Our target is a protein containing a glutathione S-transferase N-terminal domain. The site spans a pair of strands and the turn between them, the neighboring helices, and the tail of the chain.

Here is the target sequence: MSDPAITLYRLQACPFCERVVRKLDAYDLDYRSRFVEPLHSKRNVVKRVSGKRTVPAIVDENTGVTMTESANIVQYLDATYGEGS

We start from this 93-residue minibinder: SSLMSARVKRAVDAFERKAKKRFGKAYEKLVDELVRFLRKKAAKLPPSKANSKVGLIIVYIHKIKKSKGDAEKAIKEVRRMIERFFARVAEDD

Modelled complex:
């Protein structure tokens, strides 16, 4: 199996992250979750890929887009994989 | 890093595909100029910041409303939004 093209950086029990998960599932997109460190200062991987230590963040290798902030991510998924994309 | 720069290039290519689909062959030269402008702006920022701004511009061009006879105006609006998105210094984390 090849690696999924979409990686979601997230925390468990994070409502903003769950919004993104629901959208990914609704579009039946193949993705991988990477759970970040609970301690904000230790989130070096997500900082390196997105420029921020916040979650959710996605990396979409289908397009090369990296996106932070759940509202922006949802709009990006709609624009890329949804109606009229 | 070079991986991050490659992602920005792919994101600009994704914008190009979206813009060409949006405006069609009749406006190909204006779209090509718009893409070159975006690429120039993206090259001046750290890749992770440039990539996020390209993503937002993809959302913007997807949502922009067509007006009869106004395709050139819409392309100018996208260019103006590129200027605005890249003029703002990325906020501190």
């Amino acid at each position: 199996m090849s690696d999924p093209a979409i990686t979601l950086y997230r925390l468990q029990a994070c409502p903003f992250c769950e919004r993104v998960v629901r959208k990914l599932d609704a579009y039946d997109l193949d993705y991988r979750s990477r759970f970040v460190e609970p301690l904000h200062s230790k989130r070096n991987v997500v900082k390196r890929v997105s420029g921020k230590r916040t979650v959710p963040a996605i990396v979409d290798e289908n397009t090369g887009v990296t996106m932070t902030e759940s509202a922006n991510i949802v709009q990006y998924l709609d624009a890329t994989y949804g109606e009229g994309s | 890093s070079s991986l991050m720069s490659a992602r920005v290039k792919r994101a600009v290519d994704a914008f190009e595909r979206k813009a060409k689909k949006r405006f069609g062959k009749a406006y190909e030269k204006l779209v090509d100029e718009l893409v070159r402008f975006l690429r120039k702006k993206a090259a001046k920022l750290p890749p992770s910041k440039a990539n996020s701004k390209v993503g937002l511009i993809i959302v913007y061009i997807h949502k922009i409303k067509k007006s009869k006879g106004d395709a050139e105006k819409a392309i100018k609006e996208v260019r103006r939004m590129i200027e605005r998105f890249f003029a703002r210094v990325a906020e501190d984390d």

The binder presents two helices. Helix 1 runs from the target's turn, around Glu61 to Gly64, toward its terminal Ser85, while helix 3 lies across target residues including Ser50, Thr66, Gln75 and Ala79. Every structure and every effect on binding here is a computed prediction, not a measurement.

We begin with Ser48Tyr, in binder helix 3, and predicted affinity rises. Serine rests against the target's Ser50; tyrosine keeps that contact and reaches Gly51 too. The broader coverage probably explains the gain, although binder Ala11 loses contact with target Val65. This variant becomes the baseline, the design we build on and compare against.

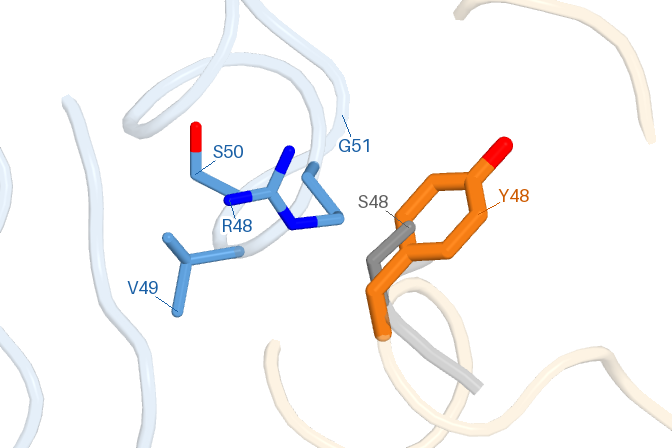
Ser48Tyr, with the old side chain gray, the new one orange, and target residues Arg48 to Gly51 blue. Only one of the repeated predictions is pictured each time, with dashes for its possible hydrogen bonds; the text goes by what most predictions agree on, which may be fewer bonds.

Arg10Lys, in helix 1, leaves predicted affinity about level. Lysine gives up arginine's salt bridge to target Glu61, but keeps the hydrogen bond to its backbone and the contact with Gly64, and adds Thr63. The salt bridge appears replaceable, but with no gain, Arg10 stays.

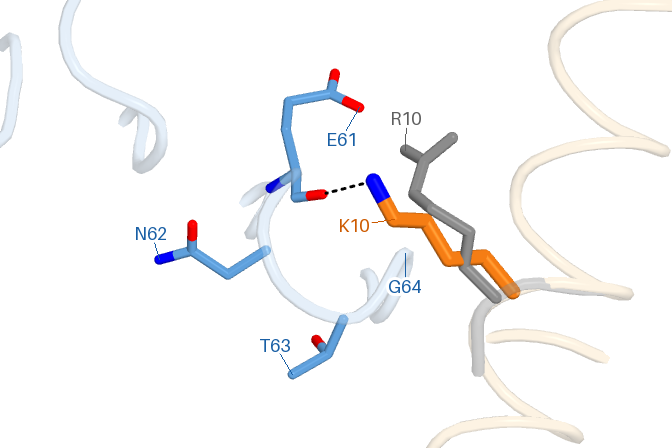
Arg10Lys beside target residues Glu61 to Gly64.

Farther along helix 1, Lys21Arg ranks about the same as the baseline. Lysine lies against target Ser85 and hydrogen-bonds to its backbone, whereas arginine only grazes it. This link to the tail seems to contribute little, and we keep lysine.

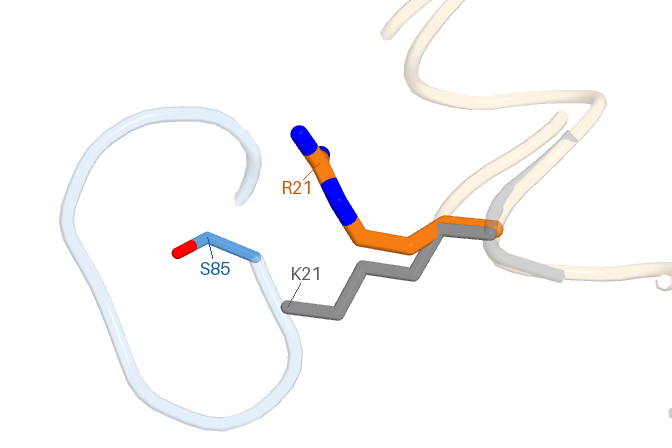
Lys21Arg near target Ser85.

With Arg10Gln, predicted affinity is essentially unchanged, and the baseline stands. Neutral glutamine cannot form the salt bridge, but it hydrogen-bonds to the target backbone at Glu61 and Asn62 and touches Thr63 and Gly64. Binder His62 also picks up target Gly84. Apparently position 10 can manage without a positive charge.

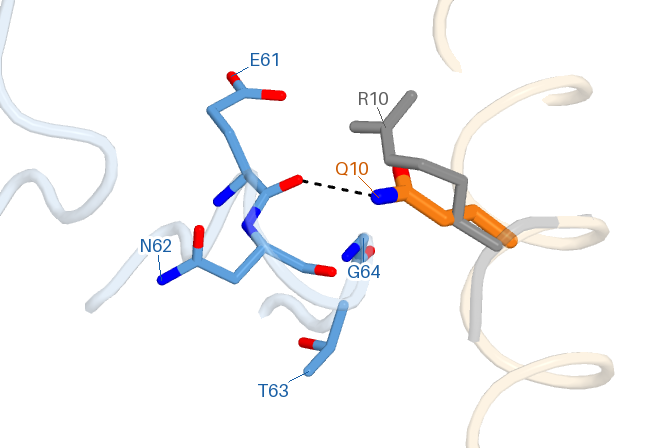
Arg10Gln with target Glu61, Asn62, Thr63 and Gly64.

At the same position, Arg10Tyr brings a large predicted loss. The variant cannot be placed reliably on the target, so we have no new contacts to interpret. Since arginine, lysine and glutamine all serve, the turn may suit a flexible polar side chain better than a bulky ring.

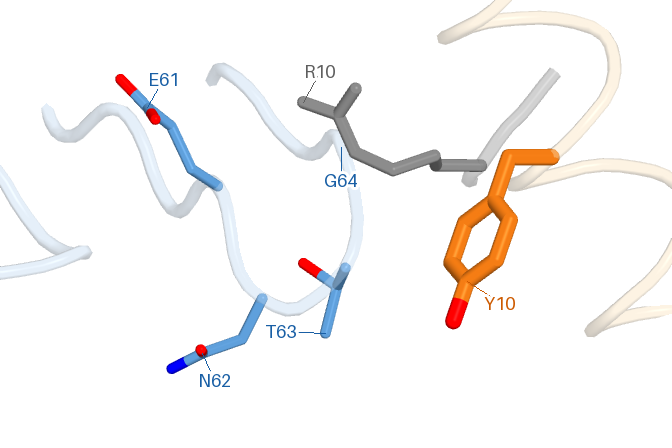
Arg10Tyr and the target's turn, Glu61 to Gly64.

Ile58Met, in helix 3, scores below the baseline. Isoleucine lightly brushes target Val65 and Ala79; methionine brushes only Val65, and binder Ala14 loses contact with target Thr63. Such faint contacts explain little, though branched isoleucine may help hold the binder's helices in place.

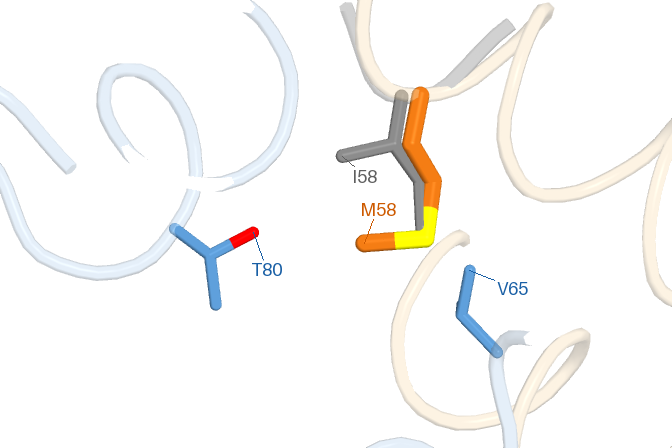
Ile58Met with target Val65 and Thr80.

Next comes Lys63Leu, also in helix 3, and predicted affinity falls sharply. Lysine donates a hydrogen bond to target Gln75, while leucine, shorter and nonpolar, finds no lasting partner. Binder Arg7 also loses target Val59, and binder Asn51 its bond to the backbone of target Thr66, suggesting that Lys63 helps seat the wider interface.

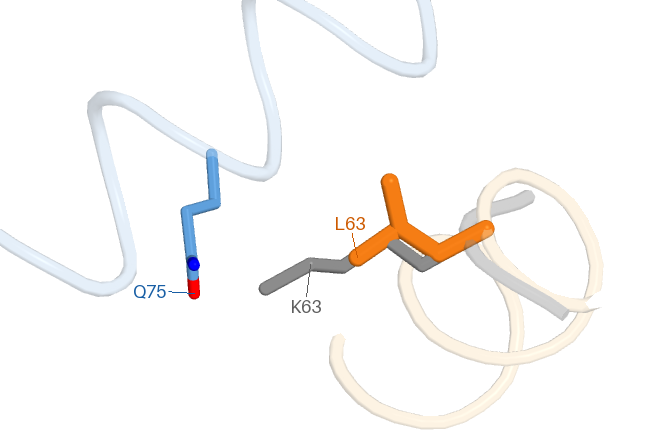
Lys63Leu near target Gln75.

Lys18Met, in helix 1, ranks far lower than the baseline. Methionine still touches target Ala79, but lacks the amino group that hydrogen-bonds to its backbone. Binder Arg7, Arg10 and Asn51 lose packing contacts as well. Carbonyls near a helix end often lack partners, which may be why lysine suits this spot.

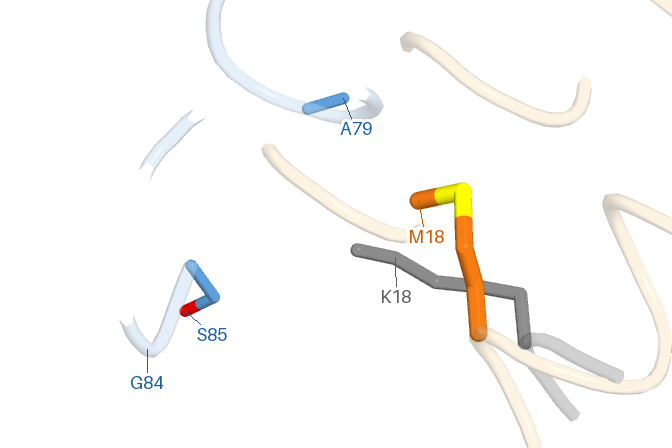
Lys18Met with target Ala79, Gly84 and Ser85.

Early in helix 1, Arg7Asn produces a large decrease in predicted affinity. Arginine stretches across target Val59 and Gly64 and forms a salt bridge with Glu61. Asparagine retains only Gly64, which binder Arg10 now loses. Length and charge may both matter, but this change cannot separate them.

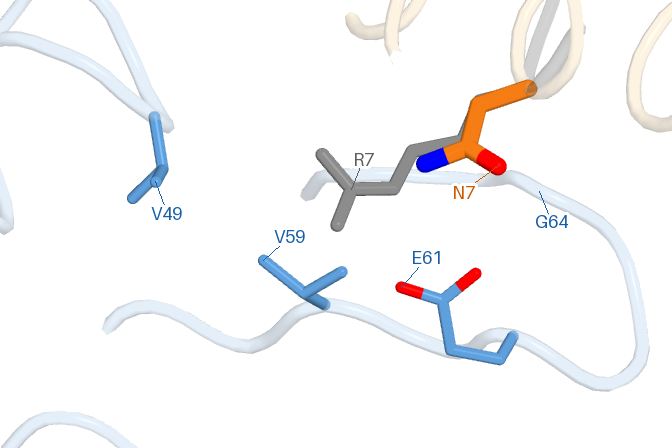
Arg7Asn among target Val49, Val59, Glu61 and Gly64.

His62Tyr, in helix 3, scores far below the baseline. Histidine sits against target Ala79, but the tyrosine variant yields no trustworthy arrangement of the complex. The larger ring might crowd the end of the target's helix, though we have no contacts to confirm it.

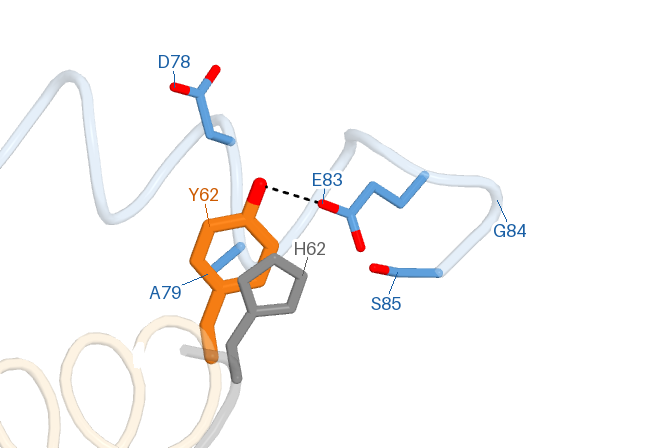
His62Tyr with target Asp78, Ala79 and Glu83 to Ser85.

With Val59Asn, one turn back along helix 3, predicted affinity decreases steeply. The binder's valine nestles against target Gln75 and Tyr76; with asparagine, the binding geometry is uncertain. A plausible reason is the cost of burying a polar amide where a hydrophobic side chain used to sit.

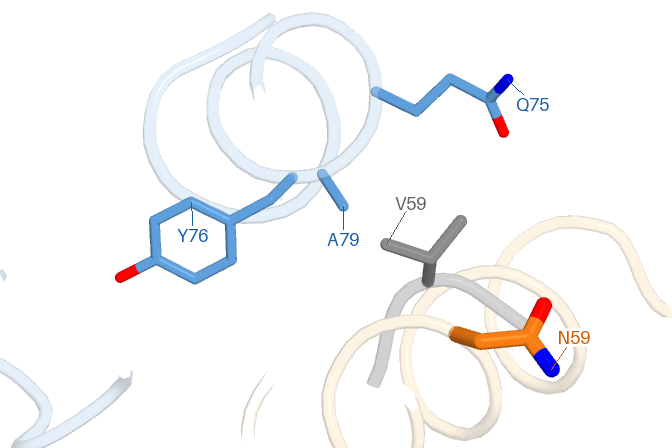
Val59Asn laid onto the earlier design's pose, with target Gln75, Tyr76 and Ala79.

At that same binder position, Val59Ile gives a predicted gain. Isoleucine meets the same target residues, Gln75 and Tyr76, and its extra carbon probably fills the space better while staying hydrophobic. Binder Asn51 loses its hydrogen bond to the backbone of target Thr66, yet Ile59 joins Tyr48 in the baseline.

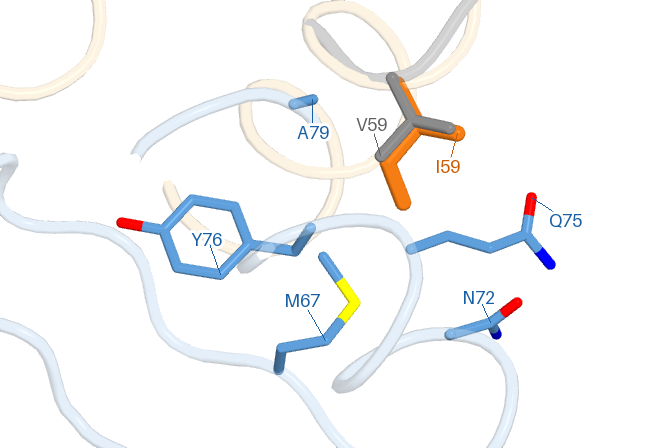
Val59Ile among target Met67, Asn72, Gln75, Tyr76 and Ala79.

Back in helix 1, Lys18Arg ranks far lower than this new baseline. Lysine bonds to the backbone of target Ala79 and leans on Ser85; arginine merely skims Ala79, Thr80 and Ser85. Positive charge alone seems insufficient. Both methionine and arginine lose the backbone bond, which points to lysine's particular reach and compact tip.

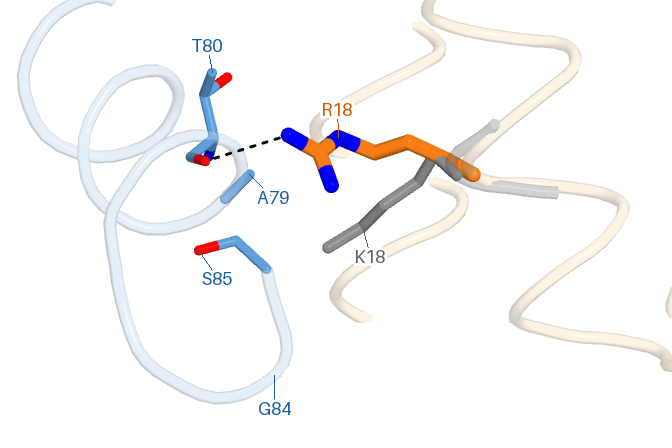
Lys18Arg with target Ala79, Thr80, Gly84 and Ser85.

A turn earlier in that helix we have Ala14Phe, and predicted affinity increases. Alanine touches only target Thr63, while the ring spans Thr63 and Thr80, plausibly filling a gap between turn and helix. Binder Ala11 regains target Val65, and binder Asn51 its bond to Thr66, although binder Lys21 and Leu56 lose their packing against Ser85 and Met67, respectively. We carry Phe14 forward.

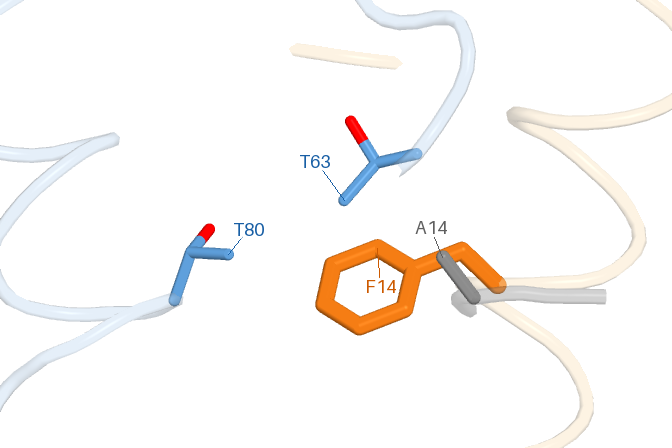
Ala14Phe with target Thr63 and Thr80.

Glu91Asp, in a loop near the binder's end, scores level with the baseline. Neither acid makes lasting contact with the target, so shortening the side chain presumably matters little, and the change is set aside.

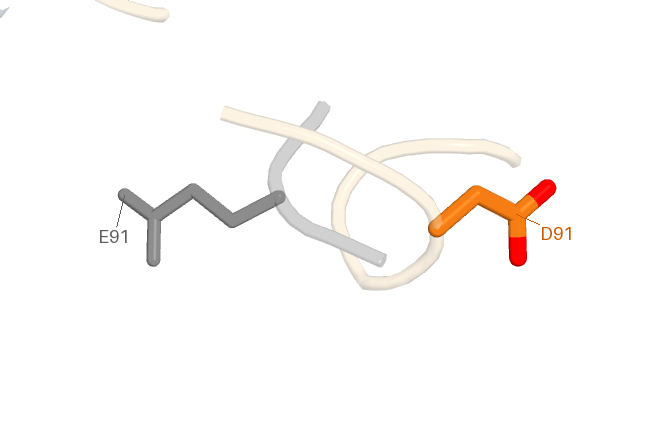
Glu91Asp, with the old binder laid onto the new pose and no target residue close enough to draw.

In another binder loop, Tyr27Asn makes no appreciable difference to predicted affinity. Neither residue engages the target consistently. Binder Lys63 gains some packing against target Gln75, without evident benefit, and Tyr27 stays.

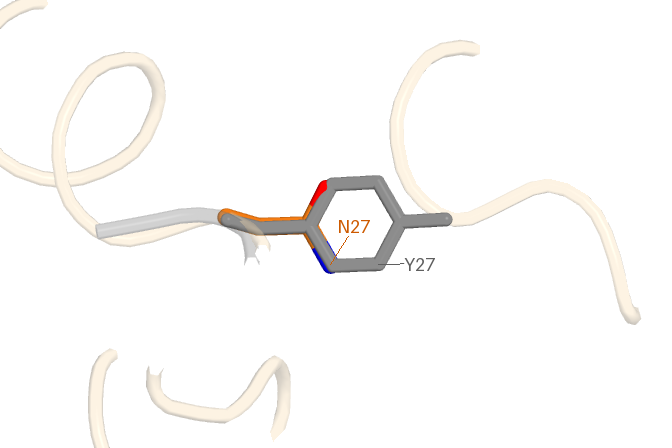
Tyr27Asn, with no target residue near enough to show.

Lys21Arg now returns on the updated baseline, and it ranks about the same. This time both side chains hydrogen-bond to the backbone of target Ser85. Arginine has been neutral with and without that bond, which suggests a tolerant edge of the interface. We retain lysine.

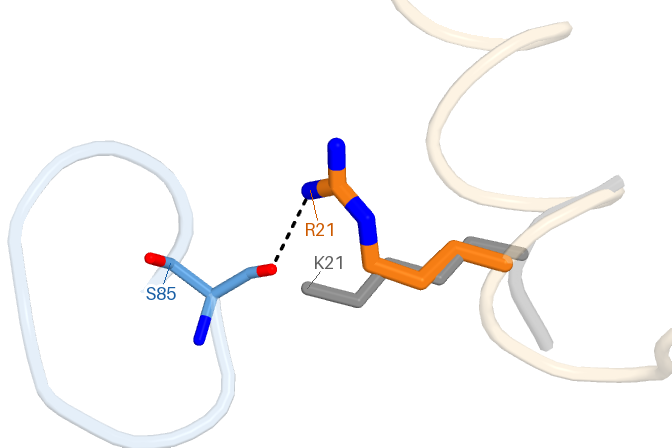
Lys21Arg beside target Ser85.

For Ala11Ile, in helix 1, predicted affinity falls a long way. The backbone-to-backbone hydrogen bond with target Thr63 survives, as does the contact with Val65, and isoleucine adds Gly64. Binder Arg10, Phe14 and Lys21 gain contacts too. However, binder Arg7 loses target Val59, and binder Asn51 its bond to Thr66. The contacts alone do not explain so large a loss; perhaps the extra bulk shifts the helix against the turn.

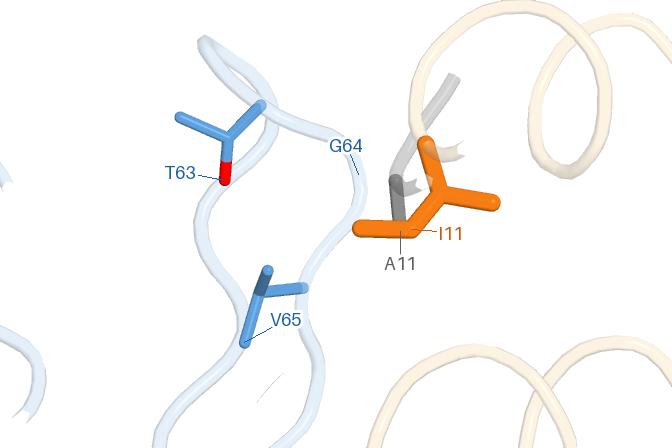
Ala11Ile with target Thr63, Gly64 and Val65.

The best design, then, carries Ala14Phe/Ser48Tyr/Val59Ile. It ranks far higher than the start, and its interface is predicted with confidence.

Here is its sequence: SSLMSARVKRAVDFFERKAKKRFGKAYEKLVDELVRFLRKKAAKLPPYKANSKVGLIIIYIHKIKKSKGDAEKAIKEVRRMIERFFARVAEDD

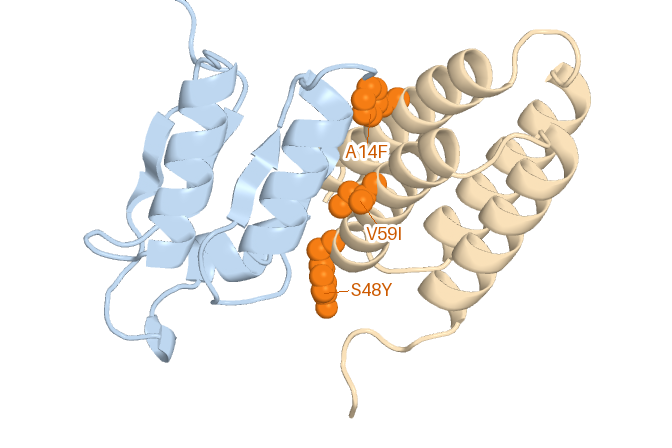
The final complex, with the target pale blue, the binder pale orange, and the Ala14Phe/Ser48Tyr/Val59Ile side chains as orange spheres.

So what does this target want from a binder? The predictions favor fuller packing at three binder positions: phenylalanine at 14 between target Thr63 and Thr80, tyrosine at 48 over Ser50 and Gly51, and hydrophobic isoleucine at 59 against Asn72, Gln75 and Tyr76.

They also favor keeping particular polar links, from binder Arg7 to target Glu61, from Lys18 to the backbone of Ala79, and from Lys63 to Gln75. Binder Asn51, never varied, adds bonds to the target backbone at Gly64 and Thr66. There is more freedom at binder position 10, which accepts arginine, lysine or glutamine, and at 21, which takes lysine or arginine.

On the binder, the predictions argue against tyrosine at 10 or 62, asparagine at 7 or 59, methionine at 58, nonpolar replacements at 18 or 63, and even arginine at 18. And they favor keeping position 11 small, where the binder's backbone meets the target's turn directly.